The target is a Bacillota protein containing the C-terminal domain of the sporulation initiation factor Spo0A.

Target sequence: MDRLSGMLLDMGITPDLKGFECIKIGVSMLVAKKTEYTSMTKDLYPDIAKITGTTSSGVERSIRYARKKAIAQDHGEIYETIGVSPYTTNLSNVQFLHCIAYRIIQKEREERS

Starting binder sequence: MTKEEFKKRFHDIMILKVKADKLILEAPEKPGLEKKYEKASKEADKRLNELEELVKNEPDMPAKELEAFKKKDYLETKKKILG

Predicted complex (target, then binder):
């Protein structure tokens, strides 16, 4: 199991959620581009939609549902997984994806050193 | 704003937030709860943003102590309401 899939499972985001694939693709793109995306609606979501065969608004809703469900069932796993707490920051889709991407970038750098 | 005023307001917001979380966790079994969740969640988010903005520039607010309080209050409220 790759690191990203493991992180999502640790936060309670399971493969049966439509958002699971959307988040994996979106975070992978952010990691590859060092988070250079500047607009979720003009750039990132359309790219995810093309790969998943859906619409940008469908991508947004799928990610939002997965994120909100993870927050709802959270007992500390989100902080342990990505280093931010949902009670101190209202996490938007943008912030949620970026936090995951930064954590992966950090972990990959630590493993290569 | 005093530390005690912050703690009271934060706790009230966590109750609202966790009650909203209960709705989305129950939504697969009960039609209509997702819309109730969205409304309640937006209200809780709004109140948290407003509270954090009020204390953002408070030089005398003990940030580390408040972070410890927030974590404890959030987790305890989830246990109390969600089990």
């Amino acid at each position: 199991m790759d690191r990203l899939s493991g992180m999502l499972l640790d936060m309670g985001i399971t493969p049966d959620l439509k958002g699971f694939e959307c988040i994996k693709i979106g975070v992978s793109m952010l990691v590859a581009k060092k988070t250079e995306y500047t607009s979720m609606t003009k750039d990132l979501y359309p790219d995810i939609a093309k790969i998943t065969g859906t619409t940008s608004s469908g991508v947004e809703r799928s990610i939002r549902y997965a994120r909100k469900k993870a927050i709802a069932q959270d007992h500390g796993e989100i902080y342990e997984t990505i280093g931010v707490s949902p009670y101190t920051t209202n996490l938007s889709n943008v912030q949620f994806l970026h936090c995951i991407a930064y954590r992966i970038i950090q972990k990959e750098r630590e493993e290569r050193s | 704003m005093t530390k005690e005023e912050f703690k009271k307001r934060f706790h009230d917001i966590m109750i609202l937030k966790v009650k909203a979380d209960k709705l989305i966790l129950e939504a697969p079994e009960k039609p209509g709860l997702e819309k109730k969740y969205e409304k309640a969640s937006k209200e809780a988010d709004k109140r948290l943003n407003e509270l954090e903005e009020l204390v953002k520039n408070e030089p005398d607010m003990p940030a580390k102590e408040l972070e410890a309080f927030k974590k404890k209050d959030y987790l305890e409220t989830k246990k109390k309401i969600l089990g």

Nothing here was measured in a lab: every structure and every outcome is a computational prediction.

If the binder's p.Asp12Glu mutant were made, would it lose grip on the target?

Prediction: No, its grip stays about the same. Neither side chain at this spot in helix 1 makes steady contact with the target. The starting design remains the current lead.

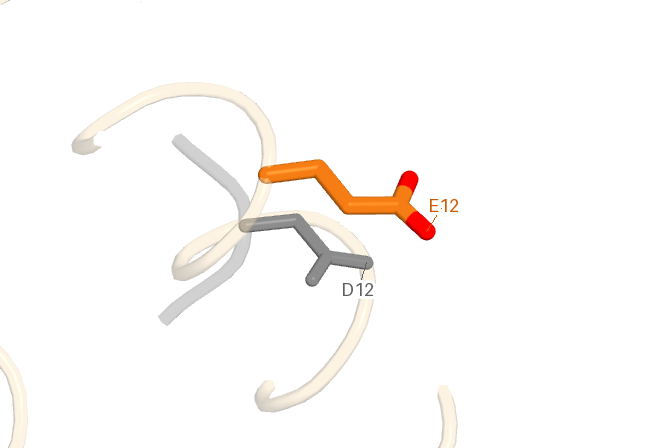
Close-up of p.Asp12Glu, with no target residue near enough to draw; throughout the close-ups, old side chains are gray, new ones orange and target residues blue. Here and below, any dashes link polar atoms that lie close in one sampled model; the text counts only contacts that most of the models share.

Which binds more tightly, p.Leu25Phe or the current lead?

Prediction: The lead does. Leu25, in helix 1, rests against the target's Ala72 and Gln73. The phenylalanine mutant has no reliable pose, so the idea that its ring fits poorly there is only an inference.

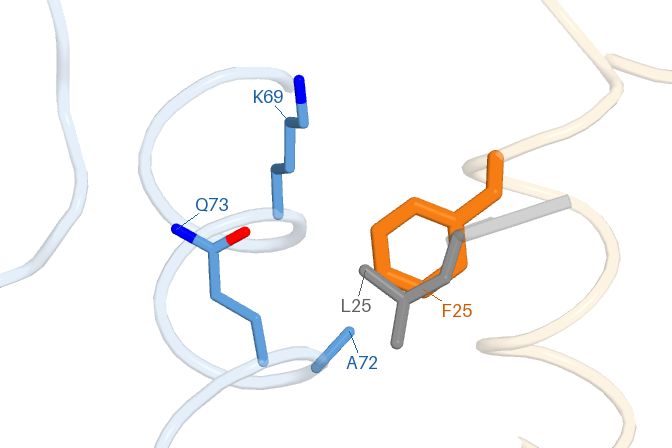
p.Leu25Phe beside target Lys69, Ala72 and Gln73.

Does p.Lys71Arg/p.Tyr74Leu bind more tightly than the current lead?

Prediction: Yes, and it becomes the lead. In helix 3, Arg71 makes a backbone hydrogen bond with target Tyr87, which lysine only packed against. Leu74 still lies against target Pro86 and Tyr87 but gives up the hydrogen bond to target Asp74. The pose shifts, bringing binder Glu34 into a salt bridge with target Arg64 and moving hydrogen bonds from target Asn90 to Thr89. Neither mutation can be credited alone.

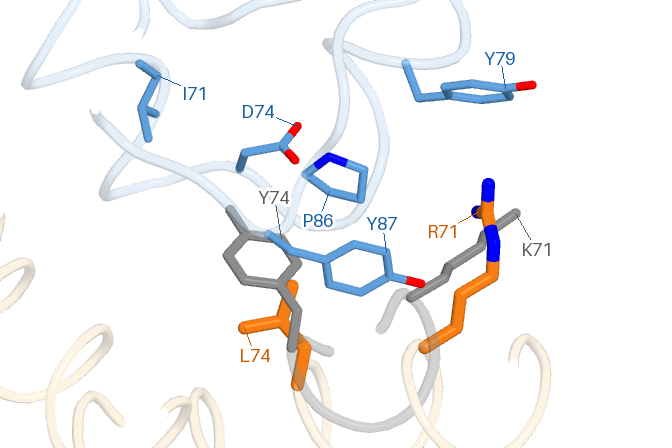
p.Lys71Arg/p.Tyr74Leu near target Asp74, Pro86 and Tyr87.

How does binding shift, if at all, with p.Lys17Tyr/p.Leu25Trp?

Prediction: It shifts sharply downward. In helix 1, Lys17 lay against target Tyr87 and Thr89, and Leu25 against Ala72 and Gln73. The mutant cannot be placed with confidence. A second aromatic at position 25 suggests a poor fit again, though Tyr17 may contribute.

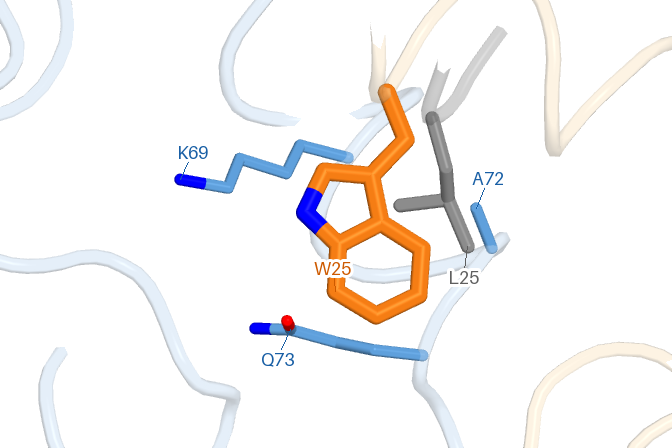
p.Leu25Trp beside target Lys69, Ala72 and Gln73.

Would the binder bind better or worse after p.Leu25Glu/p.Glu38Gln/p.Asn49Gly?

Prediction: Much worse. Glu25 only grazes target Ala72. In helix 2, neutral Gln38 loses the salt bridge that glutamate makes with target Lys68 in this lead, and Gly49 loses a faint contact with Asn90. Losing nonpolar packing and a charge pair together could explain the drop.

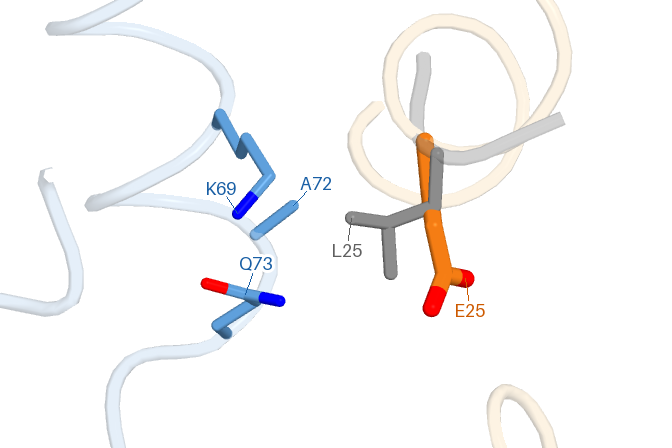
p.Leu25Glu beside target Lys69, Ala72 and Gln73.

Any binding penalty from p.Tyr37Phe/p.Ala68Asp/p.Leu74Tyr?

Prediction: None; it brings a gain and becomes the lead. Phe37, in helix 2, packs against target Tyr65 as well as Lys68, where tyrosine reached only Lys68. The restored Tyr74 contacts target Tyr87 but not Pro86, and binder position 68 has no steady contact before or after. As the pose shifts, binder Ser41 gains a hydrogen bond to target Lys68, while Glu34 loses its salt bridge. The more nonpolar ring may help, but its share is not isolated.

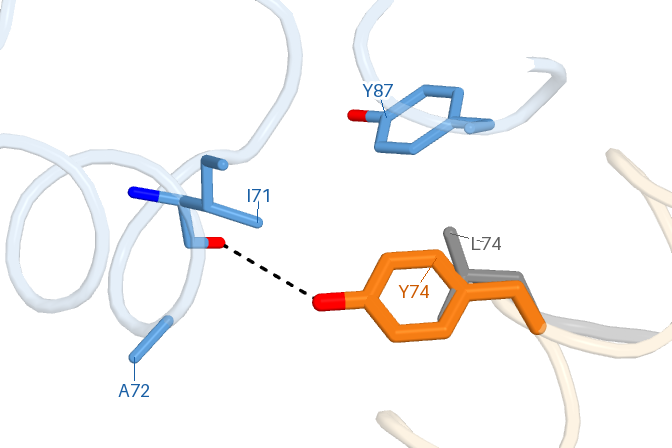
p.Leu74Tyr near target Ile71, Ala72 and Tyr87, with the old binder laid onto the new pose.

Would p.Lys70Met/p.Arg71Leu/p.Leu75Lys loosen the binder's grip?

Prediction: Yes, it would. In helix 3, Met70 settles against target Thr88, which lysine only brushed, and Leu71 keeps arginine's contact with Tyr87. Lys75, however, loses leucine's packing on Tyr87, and binder Phe37 leaves target Tyr65. Those losses may outweigh the new contact.

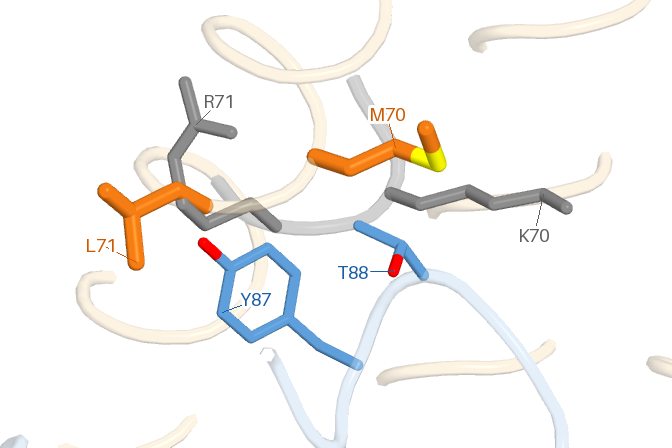
p.Lys70Met/p.Arg71Leu beside target Tyr87 and Thr88.

Compare p.Leu48Ile/p.Lys70Glu with the current lead: which holds the target more tightly?

Prediction: The lead does. Glu70 gains contact with target Thr88, but Ile48, in helix 2, loses leucine's packing against Asn90. Either the changed branching at 48 or the reversed charge at 70 could be responsible.

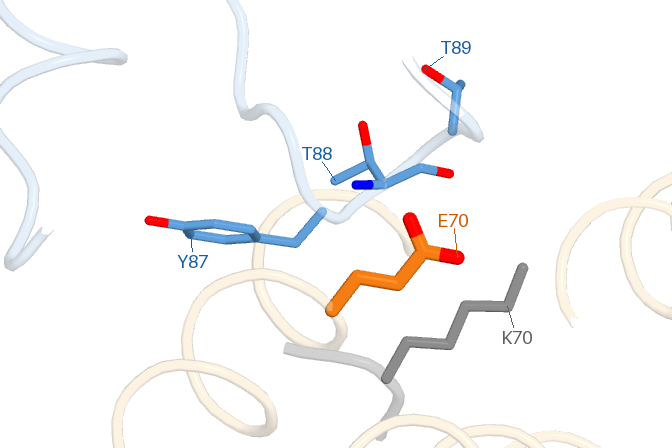
p.Lys70Glu beside target Tyr87, Thr88 and Thr89.

Is p.Phe37Leu/p.Leu48Phe/p.Lys70Asn a tighter binder than the current lead?

Prediction: No; binding is weaker. Leu37 loses the ring's contacts with target Tyr65 and Lys68. Phe48 moves from target Asn90 to Thr88, and Asn70 lies against Tyr87. The pose shifts and binder Ser41 loses its hydrogen bond to target Lys68. Position 37 may need a broad ring, though the other mutations cloud that reading.

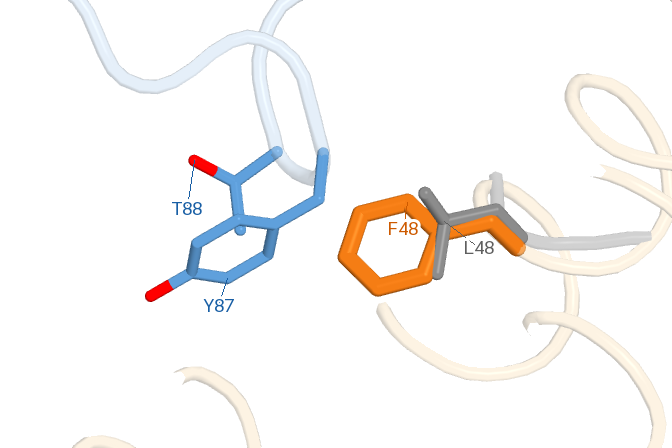
p.Leu48Phe near target Tyr87 and Thr88, with the old binder laid onto the new pose.

What happens to binding with p.Lys17Tyr/p.Ile24Val/p.Lys70Ile?

Prediction: It falls. Tyr17 and Ile70 pack against target Tyr87 and Thr88 respectively, where the lysines made only glancing contacts with the target. In helix 1, the shorter Val24 keeps target Tyr65 and Lys69 but loses Lys68, and binder Leu75 comes off Tyr87. The added packing apparently does not compensate.

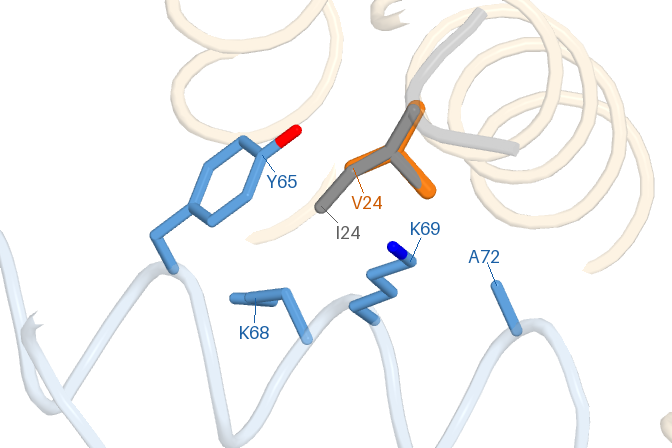
p.Ile24Val among target Tyr65, Lys68, Lys69 and Ala72.

Is binding better or worse after p.Glu34Met/p.Phe37His?

Prediction: Far worse. Both original helix 2 residues lay against target Tyr65, and Phe37 also against Lys68. The mutant has no trustworthy pose. Histidine's smaller, more polar ring may cover this patch poorly, but Met34 could also be responsible.

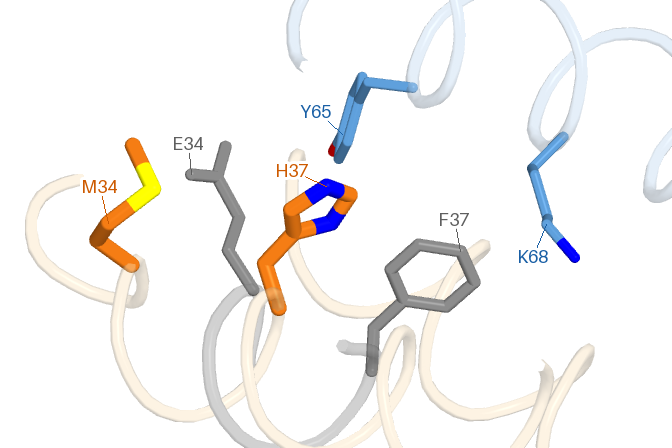
p.Glu34Met/p.Phe37His near target Tyr65 and Lys68, with the mutant laid onto the earlier design's pose.

Does p.Glu38Ala/p.Asp45Asn/p.Leu82Met carry a binding penalty?

Prediction: Yes, it does. In helix 2, Glu38 and Asp45 formed salt bridges with target Arg64 and Lys68. Their neutral replacements only skim target Ile51 and Glu21 in a different pose, while Met82, in helix 3, loses a light touch on Ala72. The two acids probably help hold the binder on this basic surface.

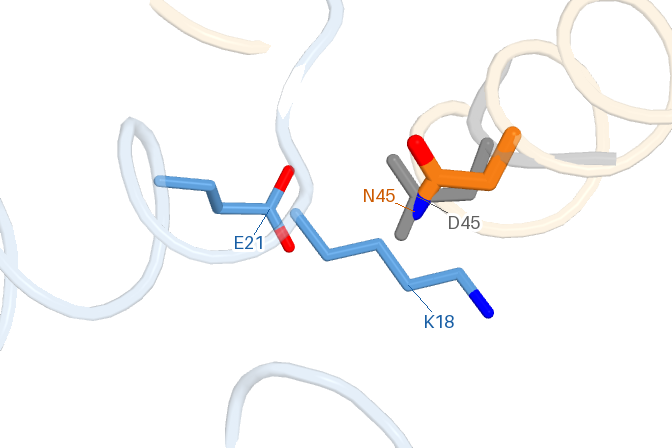
p.Asp45Asn near target Lys18 and Glu21, with the old binder laid onto the new pose.

If p.Pro28Ile were made, would the binder lose grip?

Prediction: No, its grip tightens greatly, and this mutant becomes the lead. Pro28, in the loop after helix 1, hardly reached target Lys69, whereas isoleucine packs against both Tyr65 and Lys69. Binder Ile24 moves from target Tyr65, Lys68 and Lys69 to Ala72, Glu38 gains a hydrogen bond to target Tyr65, and Leu48 reaches Tyr87. This single mutation earns the credit, plausibly by covering the tyrosine ring and the lysine's hydrocarbon stem.

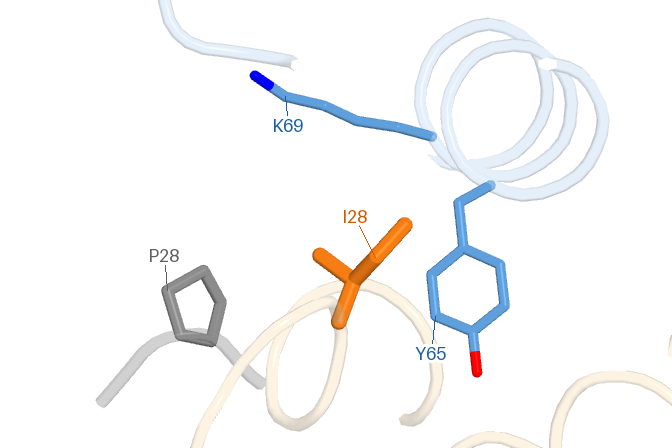
p.Pro28Ile beside target Tyr65 and Lys69, with the old binder laid onto the new pose.

Between p.Asp45Trp and the current lead, which binds more tightly?

Prediction: The lead does. The salt bridge from Asp45 to target Lys68 disappears. In a different pose, tryptophan lies against target Asp16, Leu17, Lys18 and Glu21, hydrogen-bonding to the last. As with Asn45, removing the charge accompanies a change of pose, suggesting that this acid is an anchor.

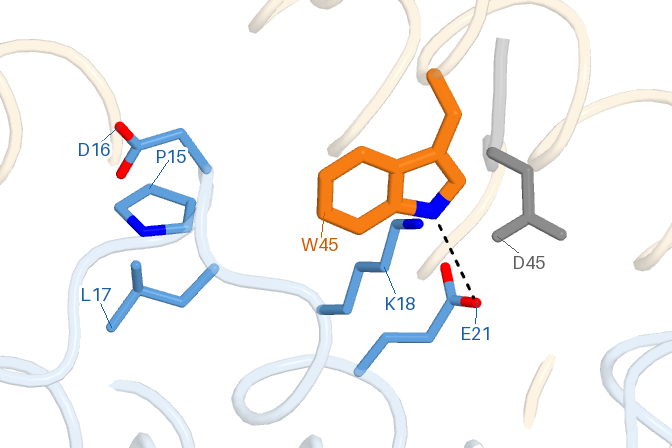
p.Asp45Trp near target Asp16, Leu17, Lys18 and Glu21, with the old binder laid onto the new pose.

Does p.Glu52Gln hold the target more tightly than the current lead?

Prediction: No; binding is weaker. Glu52, in helix 2, packed against target Thr89 and Asn90 and hydrogen-bonded to the Asn90 backbone. Glutamine makes no steady contact, the pose shifts, and binder Glu38 loses its hydrogen bond to target Tyr65. A carboxylate may be the stronger hydrogen-bond acceptor here.

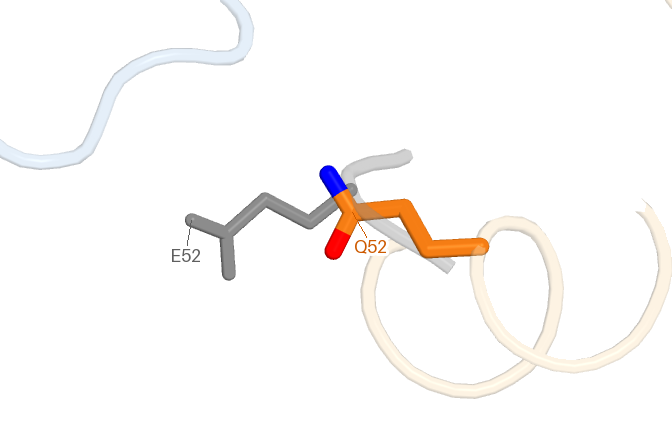
p.Glu52Gln, with the old binder laid onto the new pose and no target residue near enough to draw.

Which way, if any, does binding move with p.Lys78Arg?

Prediction: Downward. Lys78, in helix 3, hydrogen-bonded to the backbone of target Ile71, Ala72 and Asp74, at the end of a helix. In a shifted pose, arginine instead meets target Asp2 and Ser5, forming a salt bridge with Asp2. Binder Glu38 and Ser41 lose hydrogen bonds too. Lysine's compact tip seems to suit that backbone pocket better than arginine's flat one.

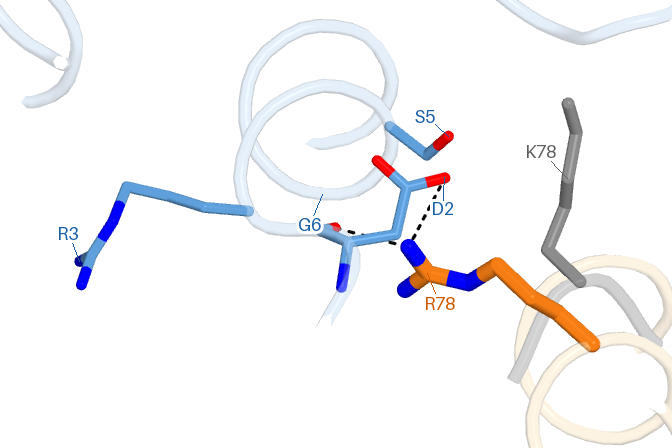
p.Lys78Arg near target Asp2 and Ser5, with the old binder laid onto the new pose.

Which design comes out best overall?

Prediction: The one carrying p.Pro28Ile/p.Tyr37Phe/p.Ala68Asp/p.Lys71Arg, with position 74 back to its original tyrosine. It is expected to bind far better than the starting design, and its interface is modelled with confidence.

Final binder sequence: MTKEEFKKRFHDIMILKVKADKLILEAIEKPGLEKKFEKASKEADKRLNELEELVKNEPDMPAKELEDFKRKDYLETKKKILG

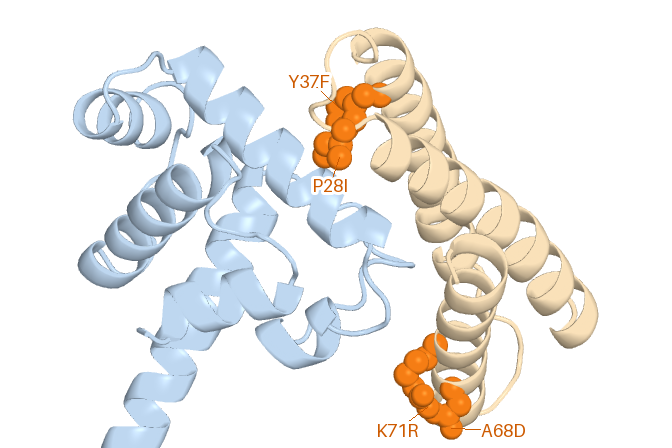
The final complex, with the target pale blue, the binder pale orange and side chains that differ from the start as orange spheres.

What does this target want from a binder?

The predictions favor nonpolar cover along the target helix: Ile28 against Tyr65 and Lys69, Phe37 against Tyr65 and Lys68, and Ile24 and Leu25 against Ala72. They favor acids at binder positions 38 and 45, facing target Arg64 and Lys68, and Lys78 at the backbone where that helix ends. Along the target loop from Tyr87 to Asn90, they favor Leu48 for packing and Glu52 for hydrogen bonding. Binder Tyr74 also rests on Tyr87, although leucine there appeared in an improved mutant.

The predictions disfavor aromatics or glutamate at binder position 25, leucine or histidine at 37, neutralizing the acids at 38, 45 and 52, and arginine at 78. Every mutant replacing Lys70 also fared worse. Of these warnings, only Phe25, Trp45, Gln52 and Arg78 rest on single mutations, so the others are less certain.